The target was an XRE family transcriptional regulator from Pseudonocardiaceae, or possibly one domain of it: MPEPIFEAAAILGARIRARRQELKLSQEQLDGRTGVHWSYLGQVERGLRNPSLRNLLRLADGLEIDLAELVRELPAPPADEGENGPERRPRRV

The starting binder was a nanobody: DVQLQASGGGSVQAGGSLRLSCVASQNGVFSYVAGWYRQVPGSQRERVALIANDVPFYAGSVEGRFTISRDNAKNSIYLQMNNLKPEDSAVYYCRADTLRSYWGQGTQVTVSS

Backbone model:
């Protein structure tokens, strides 16, 4: 089972899912409100994606909630992934 | 409306163990994001441990020593604290983070050297 990419992504995803379920919306119905594709939304809800500000604003609008409520008190991501400057681990081809 | 009751704090010598419990007054309160925070006087609350998407996350200072768990049948979360250090002394608060935050009243943990 894939794990969340970092703690804040897991928390954010869980909050999005909680609000969607409170509104009794399927992921496909939320896609219809927001234009955020339902399969991508499923990955966001599981903390597997780092959504753009644009996608977060679309989601907050479709969820009828202020984006501030989705992102409050999110922990900083781990420093290890961004600390080495522009160099990234080589990708395998 | 929703009430969280924390318990299990106390005094212990360094190297000892304690188990904190937090029970919610309603079902499903711990289903999304739930965790433990701590605070010493004069400082802000700090995150200790939480569960999100069924995955536990820990502050670096407690990783390997503390374990968070959840029991949905009892509407409870727990914090097992092993190898306690004086730096772990604080008031520990449970939290449920659904569409708004719910906080327990706190339970004092005191670790003597």
């Amino acid at each position: 089972m894939p794990e969340p990419i970092f703690e804040a992504a897991a928390i954010l995803g869980a909050r999005i899912r909680a609000r969607r379920q409170e509104l009794k919306l399927s992921q496909e119905q939320l896609d219809g409100r927001t234009g955020v594709h339902w399969s991508y939304l499923g990955q966001v809800e599981r903390g597997l994606r780092n959504p753009s500000l644009r996608n977060l604003l679309r989601l907050a609008d479709g969820l009828e909630i202020d984006l501030a409520e989705l992102v409050r008190e999110l922990p900083a991501p781990p420093a290890d992934e961004g600390e080495n400057g522009p160099e990234r681990r080589p990708r395998r081809v | 409306d929703v009430q969280l009751q924390a318990s299990g704090g106390g005094s212990v010598q360094a190297g000892g163990s304690l188990r904190l419990s937090c029970v919610a007054s309603q079902n499903g309160v711990f289903s999304y994001v739930a965790g433990w925070y701590r605070q010493v006087p004069g400082s802000q609350r700090e995150r200790v441990a939480l569960i999100a998407n069924d995955v536990p996350f820990y502050a670096g200072s407690v990783e390997g020593r503390f374990t968070i768990s959840r029991d949905n049948a009892k509407n409870s979360i727990y914090l097992q604290m092993n190898n306690l250090k004086p730096e772990d002394s604080a008031v520990y608060y449970c939290r449920a983070d659904t569409l708004r935050s719910y906080w327990g009243q706190g339970t004092q943990v005191t670790v003597s050297s």

The site lay mainly along the target's helix from Glu7 to Glu22, with Pro4 ahead of it and Glu45, Arg72 and Glu73 nearby. The nanobody's CDR2 covered the early part of this helix, CDR1 lay against its middle, and CDR3 reached toward the target's Arg15, Arg19 and Arg72. We number each chain sequentially, without an antibody numbering scheme. Every structure and binding outcome here was computed, and none was measured.

We begin with L99K, in CDR3. Owing to this edit, the complex was predicted to weaken relative to the starting design. The binder's Leu99 had rested against the target's Arg19, whereas lysine formed a salt bridge with the target's Glu22. The binder's Tyr32 and Ala52 also lost their packing against the helix. The new ion pair apparently did not repay those losses, and the starting design remained the current lead.

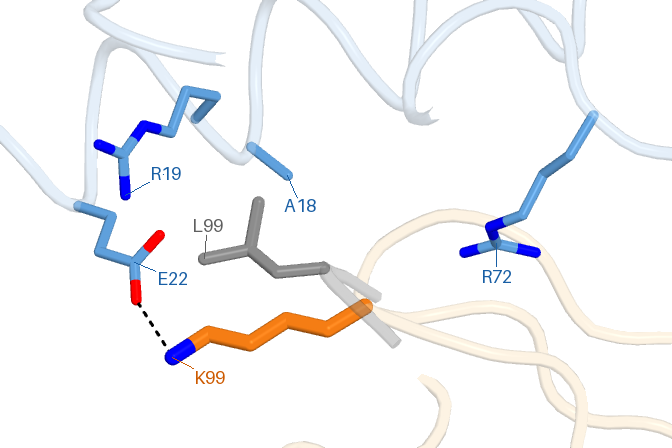
The L99K edit beside the target's Ala18, Arg19, Glu22 and Arg72, with the old side chain in gray, the new one in orange and target residues in blue. The close-ups each come from a single predicted structure, whose polar contacts are dashed; only those that persist from model to model count as bonds in the text.

Following R95K, also in CDR3, the modelled complex was about as stable as the current lead. The binder's Arg95 had formed a salt bridge with the target's Glu73 while sitting near the like-charged Arg72. Lysine kept the bridge and avoided that close approach. Either positive side chain seemed able to serve, and arginine stayed.

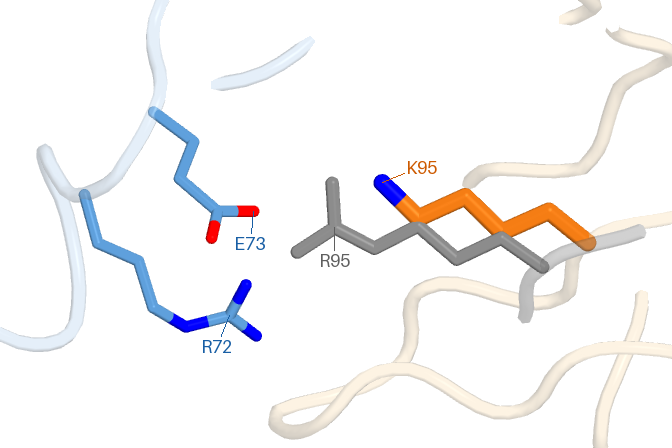
The R95K edit with the target's Arg72 and Glu73.

With V33W in place in CDR1, predicted binding was weaker than for the current lead. The binder's Val33 had touched the target's Ile11. Tryptophan reached both Ile11 and Ala14 on the target, but the binder's Ala52 lost its own contact with Ile11. The large ring may have crowded a patch that small side chains had shared comfortably. Valine was retained.

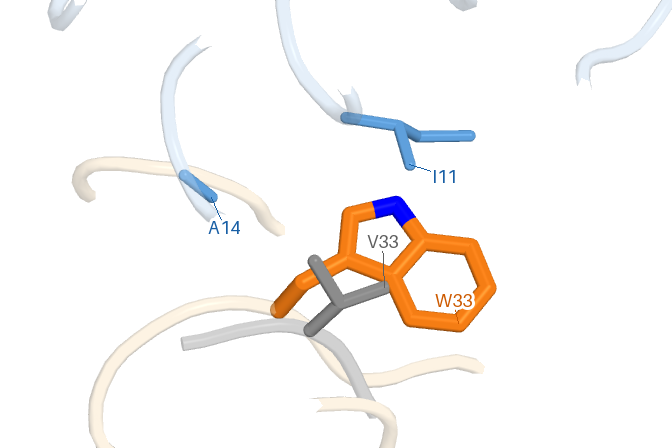
The V33W edit with the target's Ile11 and Ala14.

The computed effect of S101D, in CDR3, was stronger binding. The binder's Ser101 had hydrogen-bonded to the target's Arg72. Aspartate lost that bond and sat near the target's like-charged Glu73, while the binder's Leu99 gained contact with the target's Arg15. Those contacts hardly explained the gain, although a negative charge might suit the nearby arginines. This design became the current lead.

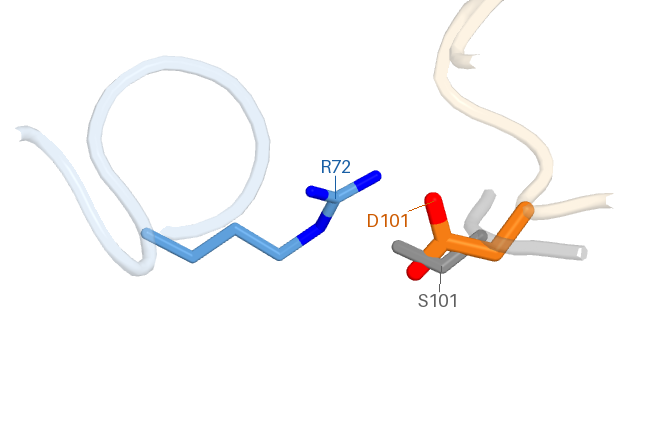
The S101D edit with the target's Arg72.

Owing to D101R, which reversed that charge, the modelled complex weakened. Unlike aspartate, arginine made a salt bridge with the target's Glu73, but it also pressed against the target's positive Arg72. Elsewhere, the binder's Leu99 left the target's Arg15, and the binder's Asn53 lost a hydrogen bond to the backbone of the target's Ala10. Repulsion from Arg72 may have outweighed the new bridge, and Asp101 stayed in the binder.

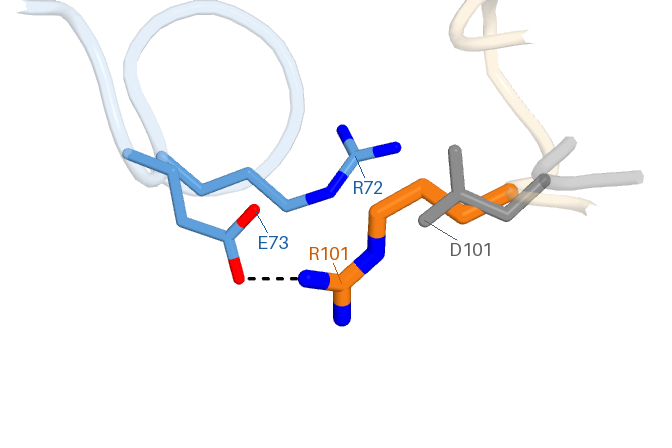
The D101R edit with the target's Arg72 and Glu73.

Following R95I, the complex was predicted to be far less stable. Isoleucine made no lasting contact with the target. It removed the old arginine's repulsion from the target's Arg15 and Arg72, but also its salt bridge with Glu73. Since lysine had kept that bridge and been tolerated, the ion pair looked like the valuable feature. The current lead was unchanged.

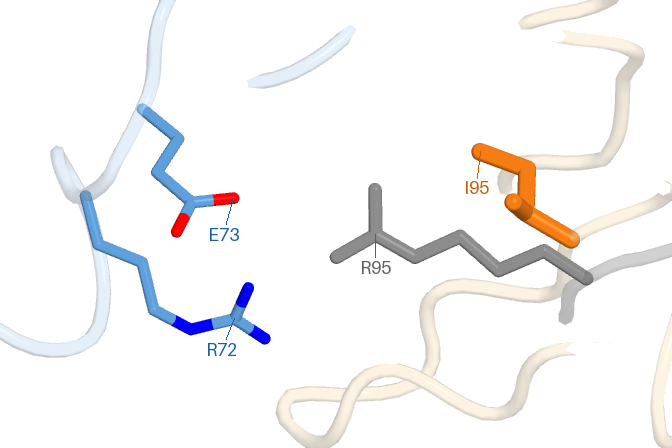
The R95I edit with the target's Arg72 and Glu73.

The next design combined N53M in CDR2 with T98F in CDR3. With both in place, predicted binding was weaker than for the current lead. The binder's Asn53 had hydrogen-bonded to the target's backbone at Ala10 and Glu45 and touched its Arg46. Methionine, which lacks that polar amide, lay against the target's Ala14 and Arg17 instead. The binder's Thr98 had grazed the target's Ala18, while phenylalanine found no stable partner, and the neighboring Leu99 lost a backbone hydrogen bond to the target's Arg72. Either edit could have been responsible, and neither was kept.

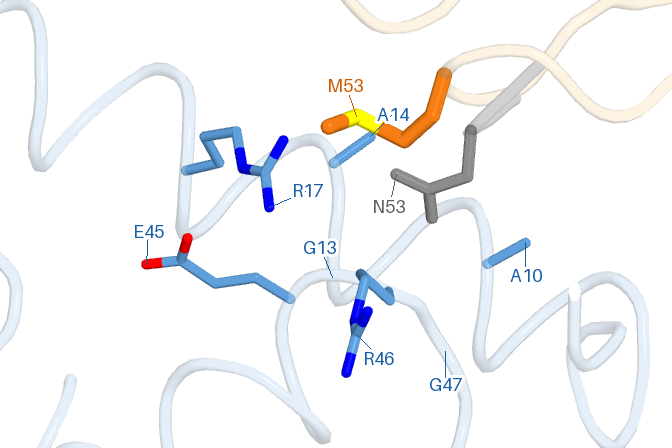
The N53M edit with target residues including Ala10, Ala14, Arg17, Glu45 and Arg46.

The expected effect of Y32F in CDR1, together with F57L in CDR2, was much weaker binding. The binder's Tyr32 had lain across the target's Arg17 and Ala18 and hydrogen-bonded to its Gln21. Phenylalanine touched the same residues but had no hydroxyl for the bond. The binder's Phe57 had covered the target's Glu7 and Ala10, whereas leucine reached only Glu7. Each edit gave something up, so we could not apportion the loss, and both were dropped.

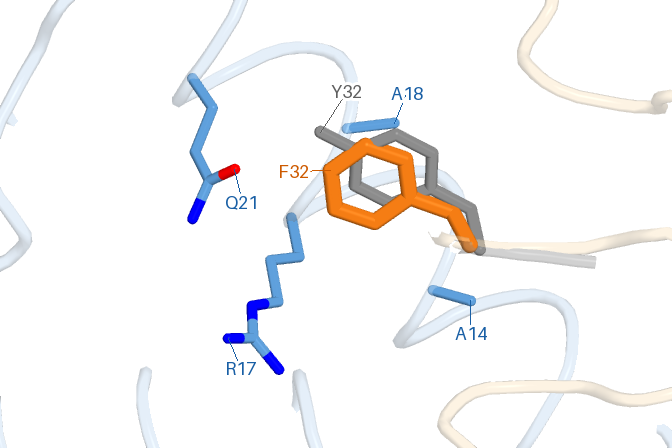
The Y32F edit with the target's Ala14, Arg17, Ala18 and Gln21.

With D101E, the complex was predicted to hold together about as well as before. Glutamate, like aspartate, sat near the target's Glu73, and the backbone at the binder's Asp97 and Thr98 gained hydrogen bonds to the target's Arg15 without a clear benefit. Set beside serine and arginine, this suggested that negative charge mattered more here than length. The current lead kept its aspartate.

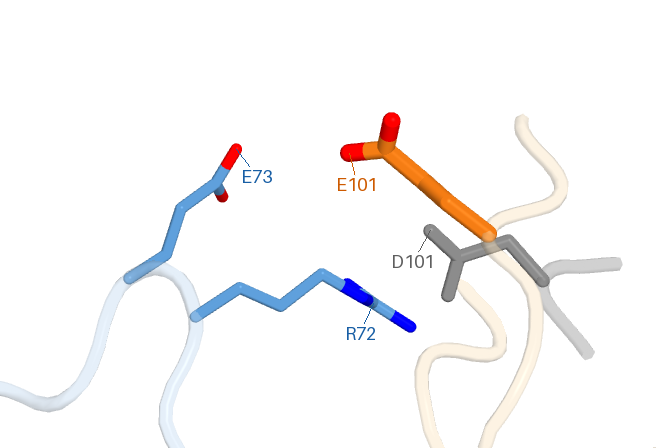
The D101E edit with the target's Arg72 and Glu73.

Following Y32I, the modelled complex was less stable. Isoleucine touched the target's Ala14 and Ala18, giving up tyrosine's contact with Arg17 and its hydrogen bond to Gln21. A short, branched side chain probably could not span the helix as the ring and its hydroxyl had. Tyrosine stayed.

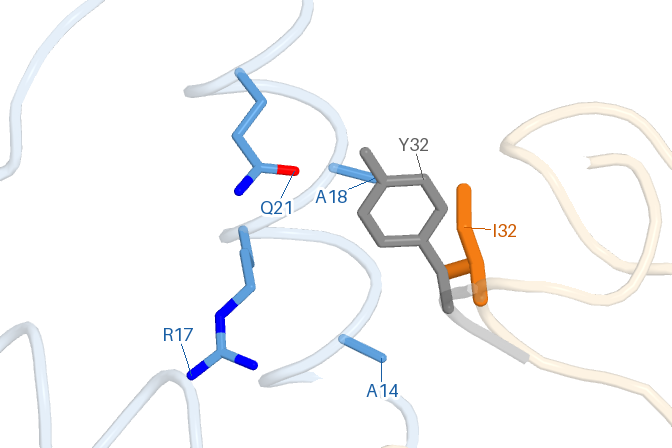
The Y32I edit with the target's Ala14, Arg17, Ala18 and Gln21.

With S31K in CDR1 and R100K in CDR3 in place, predicted binding was stronger than for the current lead. The binder's Ser31 had made a backbone hydrogen bond to the target's Arg17, while the longer lysine hydrogen-bonded to the target's Gln21. The binder's Arg100 had formed a salt bridge with the target's Glu22, and its replacement only brushed the target's Arg72. These exchanges offered no clear explanation, and neither edit could take the credit alone. Both were carried forward into the current lead.

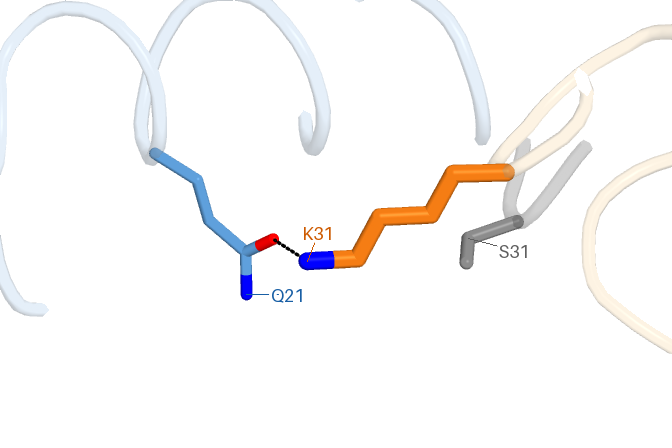
The S31K edit with the target's Gln21.

The computed effect of V33I was weaker binding. Isoleucine extended valine's contact with the target's Ile11 to Ala14 and Arg15. As with tryptophan, however, the binder's Ala52 came away from that Ile11, and this time the binder's Lys31 and Tyr32 also lost their hydrogen bonds to the target's Gln21. Even one extra carbon seemed enough to disturb the neighbors, so valine remained.

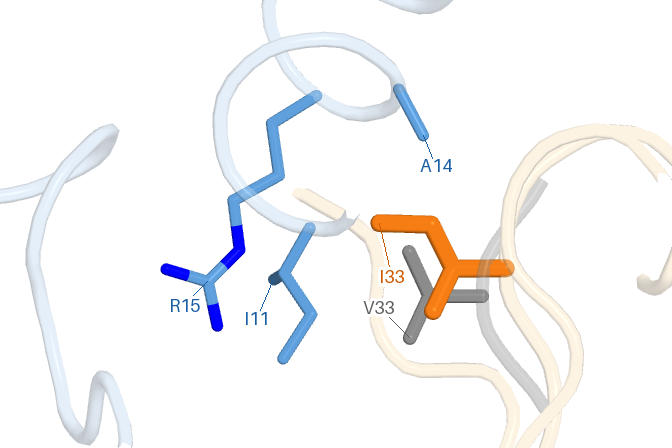
The V33I edit with the target's Ile11, Ala14 and Arg15.

Owing to P56I, in CDR2, the complex was predicted to strengthen. Neither proline nor isoleucine made a persistent contact with the target. Elsewhere, the binder's Tyr32 settled against the target's Gln21 and its Asn53 against the target's Arg17, while its Lys31 lost the hydrogen bond to Gln21. Proline restricts the backbone, so replacing it may have let the loop sit differently, though the contacts could not establish that. This design became the current lead.

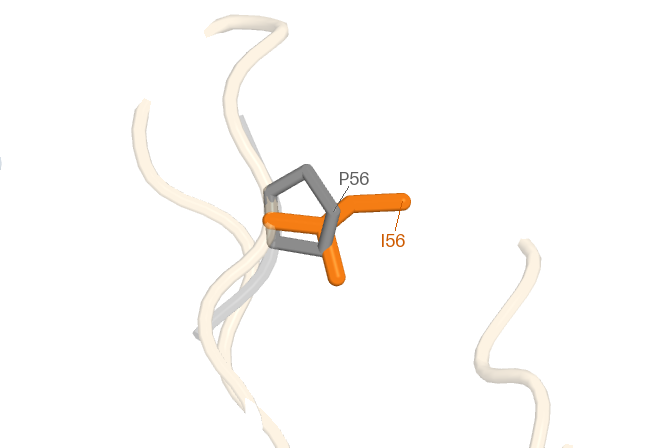
The P56I edit, with no target residue close enough to be drawn.

Following R95Y, the modelled complex was less stable. Tyrosine only skimmed the target's Arg72 and could not replace arginine's salt bridge with Glu73. The binder's Val33 also lost contact with the target's Ile11. As with isoleucine at this position, the missing positive charge was a plausible cause, and arginine was retained.

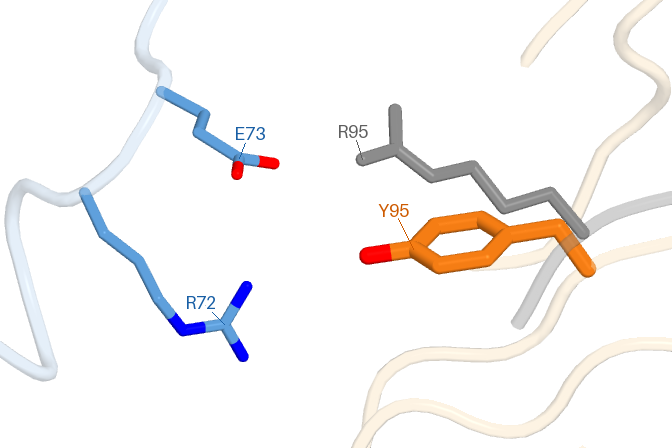
The R95Y edit with the target's Arg72 and Glu73.

With D97G in place in CDR3, predicted binding was far weaker than for the current lead. The binder's Asp97 had formed salt bridges with the target's Arg15 and Arg72, along with a backbone hydrogen bond to Arg15. Glycine kept none of these, and the binder's Arg95 lost its bridge to the target's Glu73 as well. The aspartate probably anchored a network of charges, and glycine may also have loosened the loop. The edit was not kept.

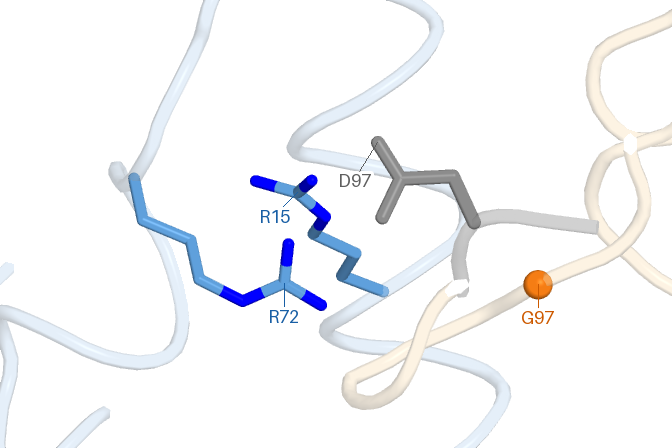
The D97G edit with the target's Arg15 and Arg72.

The expected effect of Y32L was much weaker binding. Leucine touched only the target's Ala18, where tyrosine had also engaged Arg17 and Gln21. The binder's Asn53 lost contact with the target's Arg17 too. Every replacement for tyrosine had removed its hydrogen bond to Gln21, and both aliphatic ones had lost Arg17, suggesting a need for both ring and hydroxyl. The current lead stood.

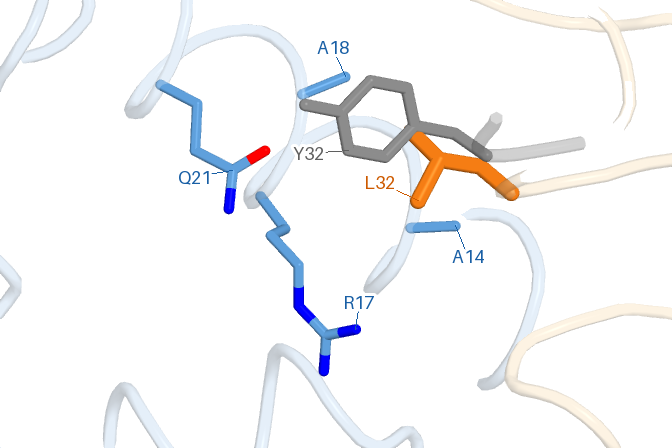
The Y32L edit with the target's Ala14, Arg17, Ala18 and Gln21.

Owing to K31L, the modelled complex weakened sharply. The binder's Lys31 had by now been only lightly touching the target's Gln21, and leucine made no lasting contact. Farther away, the binder's Asp97 and Thr98 lost their backbone hydrogen bonds to the target's Arg15. The small local change did not explain so large a drop, although this polar edge may be a poor home for a hydrophobic side chain. Lysine stayed.

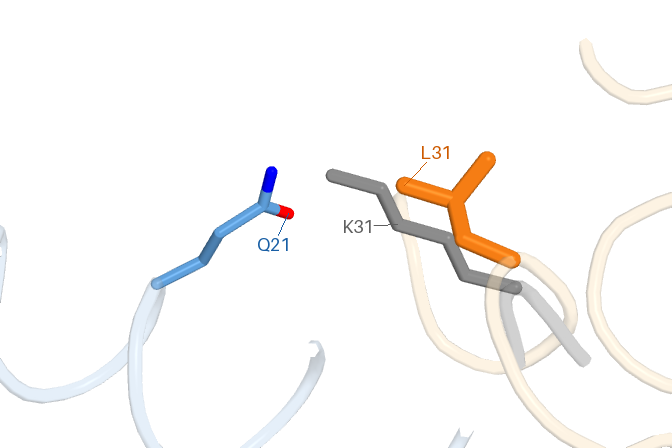
The K31L edit with the target's Gln21.

The best design overall therefore carried S31K, P56I, R100K and S101D. It was predicted to bind far better than the starting design, with a confidently modelled interface in which its Asp101 now formed a salt bridge with the target's Arg72.

Its sequence was: DVQLQASGGGSVQAGGSLRLSCVASQNGVFKYVAGWYRQVPGSQRERVALIANDVIFYAGSVEGRFTISRDNAKNSIYLQMNNLKPEDSAVYYCRADTLKDYWGQGTQVTVSS

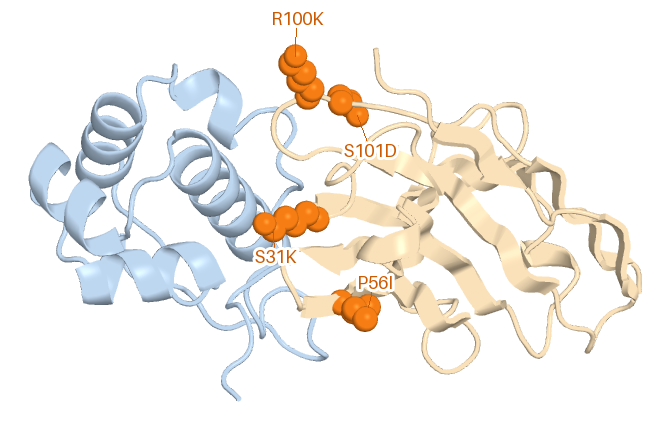
The whole final complex, with the target in pale blue, the binder in pale orange and the side chains that differ from the start as orange spheres.

So what did this target want from a binder? In CDR3, the predictions favored matched charges: aspartate at 97 for the target's Arg15 and Arg72, arginine or lysine at 95 for its Glu73, and aspartate or glutamate at 101. Leucine suited position 99, against the target's Arg19. In CDR1, they favored tyrosine at 32, spanning the target's Arg17, Ala18 and Gln21, a small valine at 33 against its Ile11, and lysine over leucine at 31.

In CDR2, the predictions preferred isoleucine to proline at 56, despite no direct contact. The binder's Asn53 bonded to the target's backbone and its Phe57 covered the start of the helix, but each was only changed alongside another edit, so the case for them was less certain. The binder's Arg47, Leu50, Ala52 and Val55 completed that side of the interface and were never varied.

The predictions argued against extra bulk at binder position 33, aliphatic side chains at 32, removing the charge at 95 or 97, and placing a positive charge at 99 or 101. At those last two positions, a new salt bridge came with weaker predicted binding, so a new contact was worth judging by what its neighbors lost.